# Mutations at the interface of a nanobody with Peptidase M15

The surface covered by this nanobody on a bacterial Peptidase M15 combined two stretches of helix with the loops beside them. It offered exposed hydrophobic side chains, several charged residues, and backbone groups available for hydrogen bonding.

Target sequence: MQLEHFSLDEFKCKHCGKVLMKEEFLSMLDKARDLADVPFVITSGYRCEKHNRNVGGTPNSSHIKGYAADIATRNSADRFKIVFGLIMAGFRRIGIGEDFVHVDNDPEKPSGVVWTYYKKKK

Starting nanobody: QVQLVESGGGSVQAGGSLRLSCAASGSTSSIFAMGWFRQAPGKEREGVAALIRLTGVTYYANSVKGRFTVSLDNAKNTVYLQMNSLKPEDTALYYCAADEIGGFFPLYPESYKYWGQGTQVTVSA

The predicted pose of the binder on its target:
Amino acid sequence: MQLEHFSLDEFKCKHCGKVLMKEEFLSMLDKARDLADVPFVITSGYRCEKHNRNVGGTPNSSHIKGYAADIATRNSADRFKIVFGLIMAGFRRIGIGEDFVHVDNDPEKPSGVVWTYYKKKK
Amino acid sequence: QVQLVESGGGSVQAGGSLRLSCAASGSTSSIFAMGWFRQAPGKEREGVAALIRLTGVTYYANSVKGRFTVSLDNAKNTVYLQMNSLKPEDTALYYCAADEIGGFFPLYPESYKYWGQGTQVTVSA
Repeated sequence: MQLEHFSLDEFKCKHCGKVLMKEEFLSMLDKARDLADVPFVITSGYRCEKHNRNVGGTPNSSHIKGYAADIATRNSADRFKIVFGLIMAGFRRIGIGEDFVHVDNDPEKPSGVVWTYYKKKK
Repeated sequence: QVQLVESGGGSVQAGGSLRLSCAASGSTSSIFAMGWFRQAPGKEREGVAALIRLTGVTYYANSVKGRFTVSLDNAKNTVYLQMNSLKPEDTALYYCAADEIGGFFPLYPESYKYWGQGTQVTVSA
């Protein structure tokens, strides 16, 4: 597999070091990066089950399946370009965090959704 | 419901060209992506080219890049596959496919809900 904008090491699990990413997901992410025309800094890619549990991920996390990546965002302009590239490439599942964007194309989850990780204090 | 009808298949010598057409009918406004797939005897169905309808962004299998072009005529709800510099290895049954909002990998057959019947392309040496 050839990626124009990424090396596979960027997606390795921080606990076990494995890179069990789906090739079709990485190909789409590479296209999205090209369309966005800004660097995608990958903060999370593949997660083994232990690492996923340690970072608070759900048992059915798309990161365990190799269908997901978290991309750092530094400001609102950066977020716009990243989200623009992801949507243009055809990604159908996007999560918006304060300092990152989650993207996945997990076929077992609802498609056509954008959600937020923001929590409101009561 | 979406119905897909392919046409334009046939026999051609290596180096030749063919243009496949796929007319979509029914609930076509709901289509998010359309693609071309192929299956040779004894092999699995594989993605050839795909297009995201809203954005016009295209995807191609490495084996056809630079030789094949996918395009869409929204007014006719018709997707085309222009196949140039054909090789014997391109011989296959070619399918048109479409998906509404559930697509996740444009060249992955499991991403597509609707399928045509297929049109045969045969490329002789």

Residues are numbered sequentially along each chain, not by an antibody scheme. The helical part of the target site included E24, S27, M28, K31, L35, M88 and A89, and the loops contributed G90, R92, N105, P107 and S111. A script chose the mutations and applied them in each round to the reference, meaning the best design so far. All structures and outcomes were computed: a prediction, not an assay, decided each call.

## The target loops and the neighbouring helices

Round 1 introduced I101L in CDR3, where the isoleucine had only grazed target R92 and S111. The predicted call was no real effect on binding, and the starting design remained the reference. L101 still brushed R92. Elsewhere, binder D99 gained a salt bridge and G102 a backbone hydrogen bond, both to target R92, while binder V57 lost its packing against target M88. These rearrangements apparently brought no net advantage.

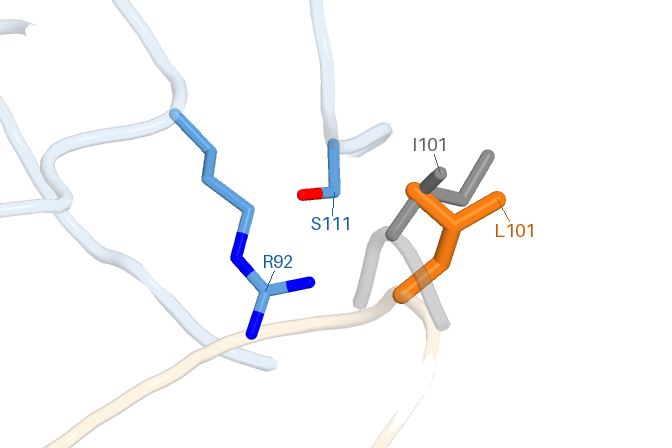
I101L beside target R92 and S111, with the old side chain in gray, the new one in orange and target residues in blue. Throughout, dashed lines are the polar contacts of just the one model drawn; some don't hold up in repeat predictions, and the text doesn't count them.

Round 2 made F32P in CDR1, replacing a ring that lay against target G90 and R92. The computed verdict was detrimental, and the mutation was dropped. The variant could not be placed reliably on the target. Proline lacks the reach and flat face of phenylalanine and also constrains the backbone, and either difference could have been responsible.

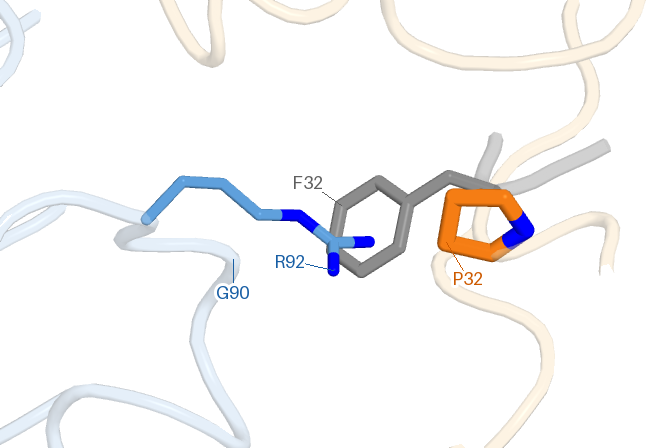
F32P with target G90 and R92.

Round 3 combined T55R in CDR2 with F104Y in CDR3. T55 had rested on target M88 and hydrogen-bonded to its backbone, while F104 had covered target N105 and P107 and formed a backbone hydrogen bond to N105. Incorporating the pair was predicted to reduce affinity sharply, so neither was kept. No dependable binding mode emerged. A long, charged arginine may have fitted poorly against M88, but its effect could not be separated from that of the tyrosine.

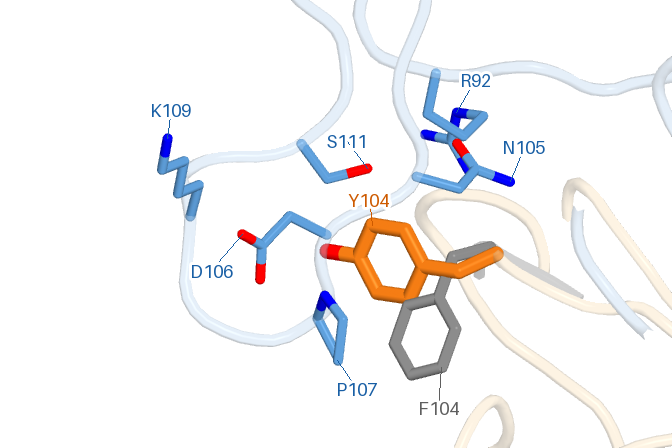
F104Y, with the variant laid onto the earlier design's pose, among target R92, N105, D106, P107, K109 and S111.

Round 4 tested Y108S in CDR3, where the tyrosine had made only glancing contact with target E24. Judged against the reference, the variant's predicted hold was firmer, and it became the new reference. S108 touched E24 just as lightly, so the contacts did not explain the gain.

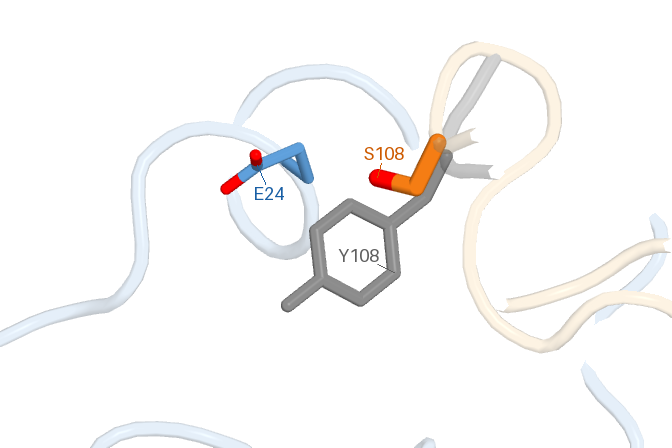
Y108S next to target E24.

Round 5 made T55L, exchanging the threonine that packed against target M88 and bonded to its backbone. Predicted engagement with the target faded, and T55 stayed. The modelled complex was too uncertain to assign contacts. Leucine is larger and has no hydroxyl, suggesting that added hydrophobic bulk was a poor substitute for a small polar side chain here.

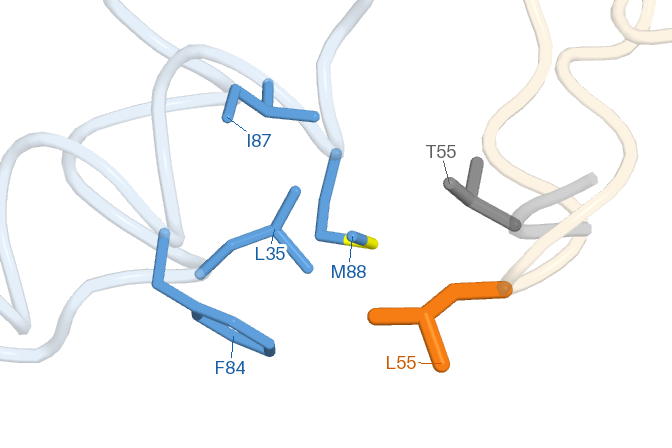
T55L near target L35, F84, I87 and M88.

Round 6 paired F32M with S108N. F32 had lain against target G90 and R92, and S108 had just reached target E24. The prediction was reduced binding, and both mutations were discarded. N108 formed a hydrogen bond to E24, but M32 kept only a slight contact with R92, and binder F105 lost its packing against target F25 and N105. The lost packing may have outweighed the new bond, although neither mutation was tested alone.

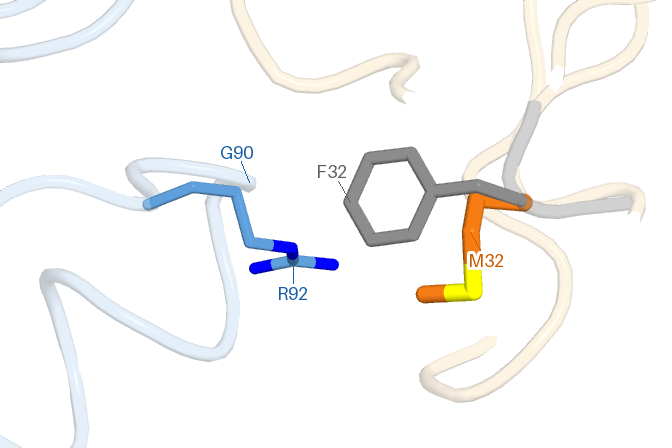
F32M beside target G90 and R92.

## The helix from E24 to K31 and the adjoining loops

Round 7 introduced F105Y in CDR3, at a ring that sat against target E24, F25, Y67 and N105. The computed verdict was beneficial, and the mutation was carried forward. Y105 retained E24, F25 and N105 and exchanged Y67 for M28. Binder E100 also gained a salt bridge to target R92 and a hydrogen bond to target S111. No hydrogen bond appeared for the added hydroxyl, so the benefit may have come from a resettling of the ring and its loop.

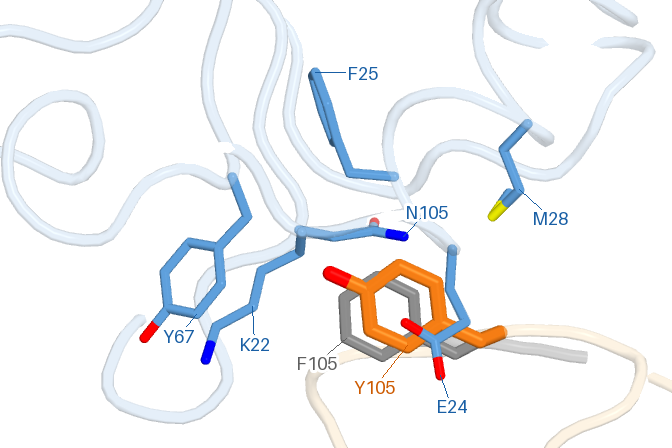
F105Y among target K22, E24, F25, M28, Y67 and N105.

Round 8 made I52P and Y59F in CDR2 together with G102N in CDR3. I52 had contacted target G90, Y59 had leaned on target K31 and hydrogen-bonded to the backbone of A89, and G102 had grazed target P107. Incorporating all three was predicted to lower affinity greatly, and the reference stood. No reliable pose was obtained. A proline in CDR2, the missing tyrosine hydroxyl and the loss of a glycine were all plausible causes that this round could not distinguish.

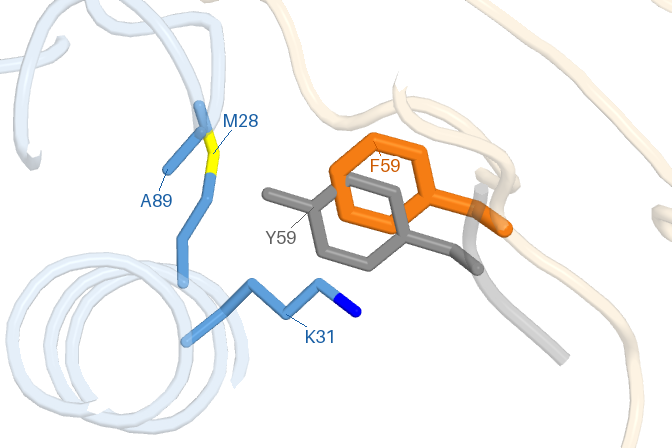
Y59F with target M28, K31 and A89.

Round 9 tested F32L, again at the ring covering target G90 and R92. Relative to the reference, the variant's modelled hold was much looser, and F32 was retained. The nanobody's placement was uncertain. Since leucine preserves hydrophobicity, this result, with those for proline and methionine, suggested a need for a broad aromatic face, a shape well suited to lying over glycine and alongside arginine.

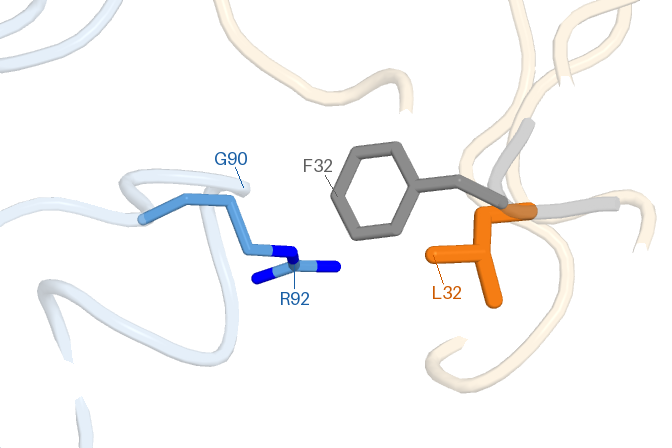
F32L next to target G90 and R92.

Round 10 made Y59M, replacing the tyrosine that rested on target K31 and bonded to the A89 backbone. Computed engagement fell steeply, and the mutation was rejected. The model gave no trustworthy contacts. Methionine could in principle pack along a lysine, but it probably could not replace a rigid ring holding a hydrogen-bond donor against the target backbone.

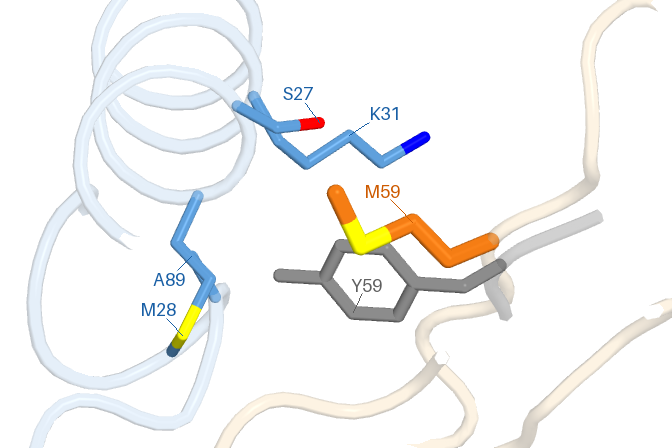
Y59M near target S27, M28, K31 and A89.

Round 11 examined G102D, at a CDR3 glycine that had only a marginal contact with target P107. The predicted call was a large loss of binding, so the glycine stayed. The variant had no well-defined position on the target. So slight a contact hardly accounted for the loss; the loop may have needed glycine's small size or its freedom of backbone conformation.

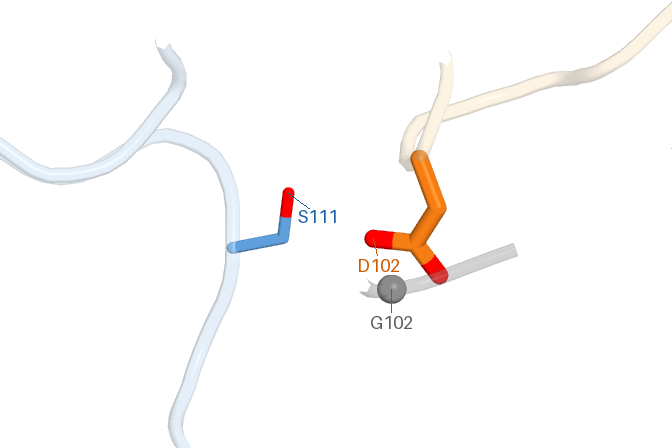
G102D, with the variant laid onto the earlier design's pose, beside target S111.

Round 12 introduced Y59D at the tyrosine that bridged target K31 and the backbone of A89. The computed verdict was strongly detrimental, and the reference was unchanged. Although an aspartate might have paired with K31, no convincing complex resulted. As with methionine, the likely problem was the loss of both the ring and the hydroxyl it positioned.

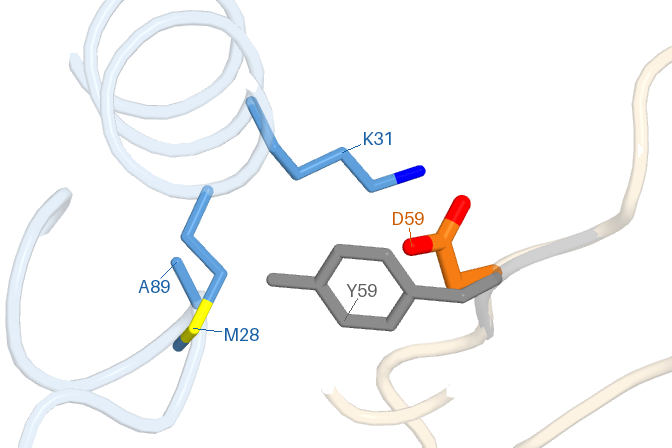
Y59D, with the variant laid onto the earlier design's pose, near target M28, K31 and A89.

## Target M88 and the loop from P107 to S111

Round 13 tested T55M, at the threonine that touched target M88 and hydrogen-bonded to its backbone. Incorporating methionine was expected to cut affinity substantially, and it was not adopted. M55 packed against target F84 and M88, but the hydrogen bond disappeared and the nanobody shifted. Binder F32 lost target G90, binder V57 lost target M88, and the salt bridge from binder E100 to target R92 broke. The longer side chain probably displaced its neighbours, consistent with the earlier variants carrying leucine or arginine here.

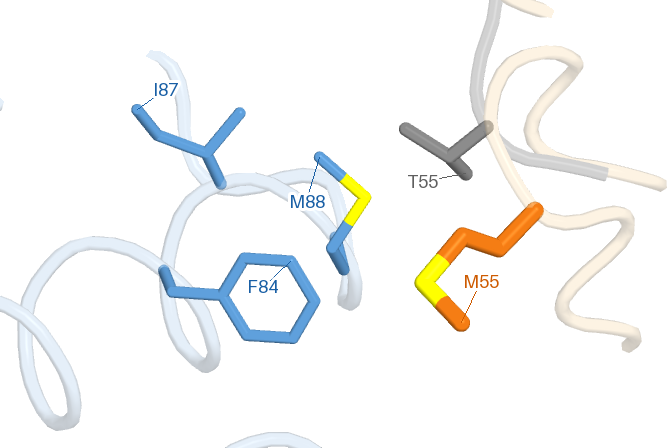
T55M with target F84, I87 and M88.

Round 14 combined T55S with S111A in CDR3. T55 had made its packing contact and hydrogen bond with target M88, whereas the binder's own S111 had no persistent target contact. Compared with the reference, the predicted hold was firmer, and both mutations were carried forward. S55 preserved both interactions with M88. The backbones of binder I101 and G102 gained hydrogen bonds to target S111, and that of G103 bonded to the backbone of target G90. In exchange, binder E100 lost its links to target R92 and S111, and F104 its bond to target N105. The rearranged CDR3 bonding may have produced the gain, but neither mutation could be credited individually.

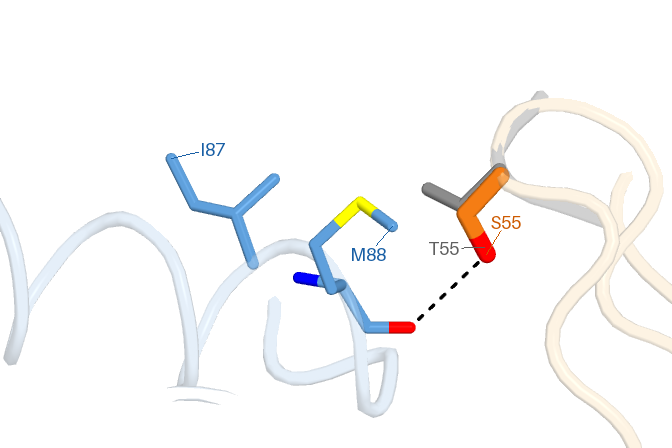
T55S beside target I87 and M88.

Round 15 made G102F, at the glycine whose backbone now bonded to target S111. Modelled engagement weakened markedly, and the variant was set aside. F102 only skimmed S111, and the bond between binder G103 and target G90 was lost. An aromatic residue had now fared as poorly as an acidic one, pointing to a need for glycine itself.

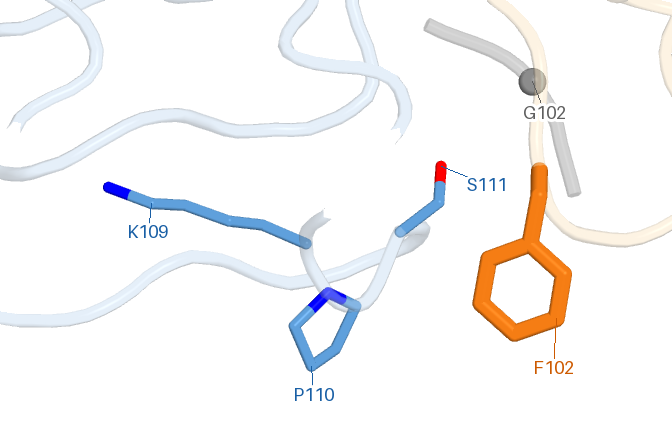
G102F, with the old binder laid onto the new pose, near target K109, P110 and S111.

Round 16 examined G103K, at the adjacent glycine, which shared a backbone-to-backbone hydrogen bond with target G90. The prediction was weaker binding, and G103 was kept. K103 lay against target P107 and hydrogen-bonded to the backbone of target K109, but no longer bonded to G90. The new contacts apparently did not compensate for the close backbone approach that glycine had allowed.

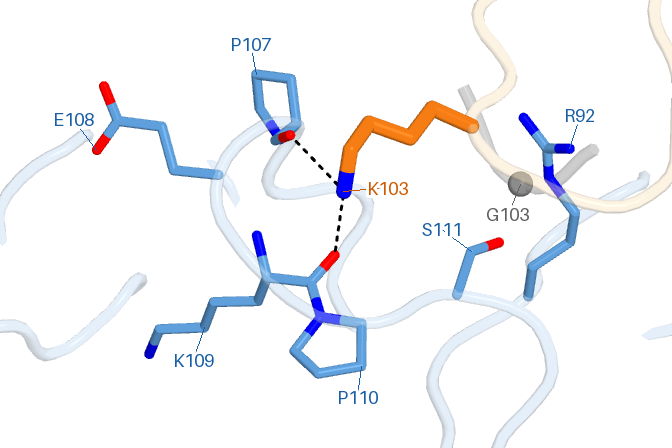
G103K, with the old binder laid onto the new pose, among target R92, P107, E108, K109, P110 and S111.

Round 17 brought together S55T, F104L and K113D. S55 had packed against target M88 and bonded to its backbone, F104 had rested on target P107, and K113 in CDR3 had no stable target contact. The computed verdict was beneficial, and this variant became the reference. T55 contacted M88 without the hydrogen bond, and L104 still covered P107. The backbone bonds from binder I101 to target S111 and from binder G103 to target G90 were lost. The contacts therefore did not explain the improvement, which could not be assigned to any one mutation.

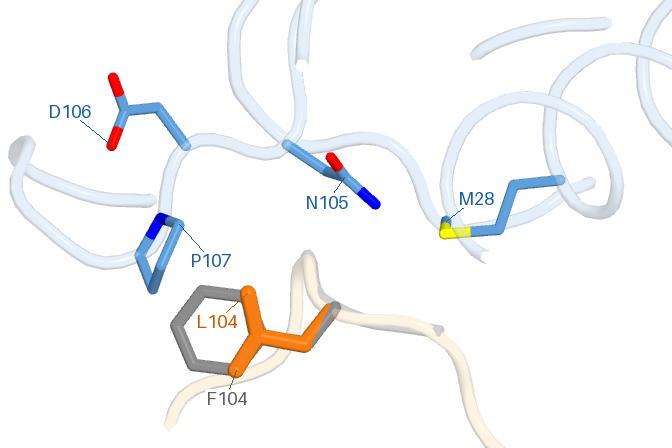
F104L with target M28, N105, D106 and P107.

## The interface as a whole

The best design was that of round 17, which was predicted to bind far better than the starting nanobody and had a confidently modelled interface. It carried F104L, F105Y, Y108S, S111A and K113D, all in CDR3, with position 55 returned to threonine.

Final nanobody: QVQLVESGGGSVQAGGSLRLSCAASGSTSSIFAMGWFRQAPGKEREGVAALIRLTGVTYYANSVKGRFTVSLDNAKNTVYLQMNSLKPEDTALYYCAADEIGGLYPLSPEAYDYWGQGTQVTVSA

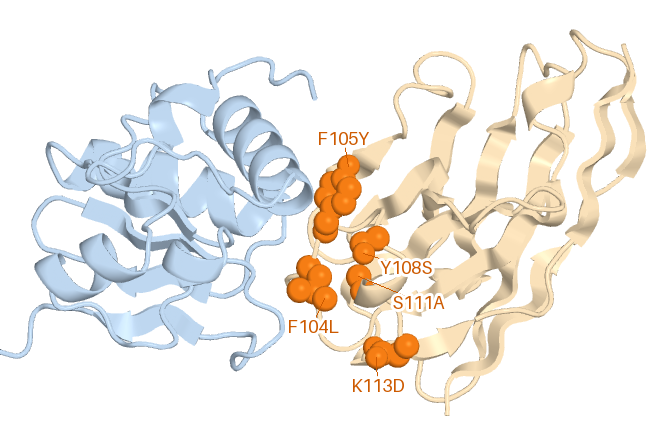
The whole final complex, with the target in pale blue, the binder in pale orange and side chains that differ from the start as orange spheres.

In CDR1 and CDR2, the predictions favored two aromatic anchors: F32 over target G90 and R92, and Y59 against target K31 with a hydrogen bond to the A89 backbone. Binder position 55 suited a small hydroxyl-bearing residue, serine or threonine, against target M88. Binder V57, on target K31, L35 and M88, the T58 backbone, bonded to target K31, and P106 in CDR3, on target M28, also contributed contacts but were never varied.

In CDR3, the predictions favored glycine at 102 and 103, in a segment that engaged target R92 and S111 through the backbones of I101 and G102. Tyrosine was preferred to phenylalanine at 105, where it finally lay against target E24, S27 and M28. Leucine or phenylalanine at 104 could cover target P107, and serine did better than tyrosine at the peripheral position 108. The changes to avoid were non-aromatic residues at 32 or 59, larger side chains at 55, and replacement of either glycine, even where the new side chain made contacts of its own.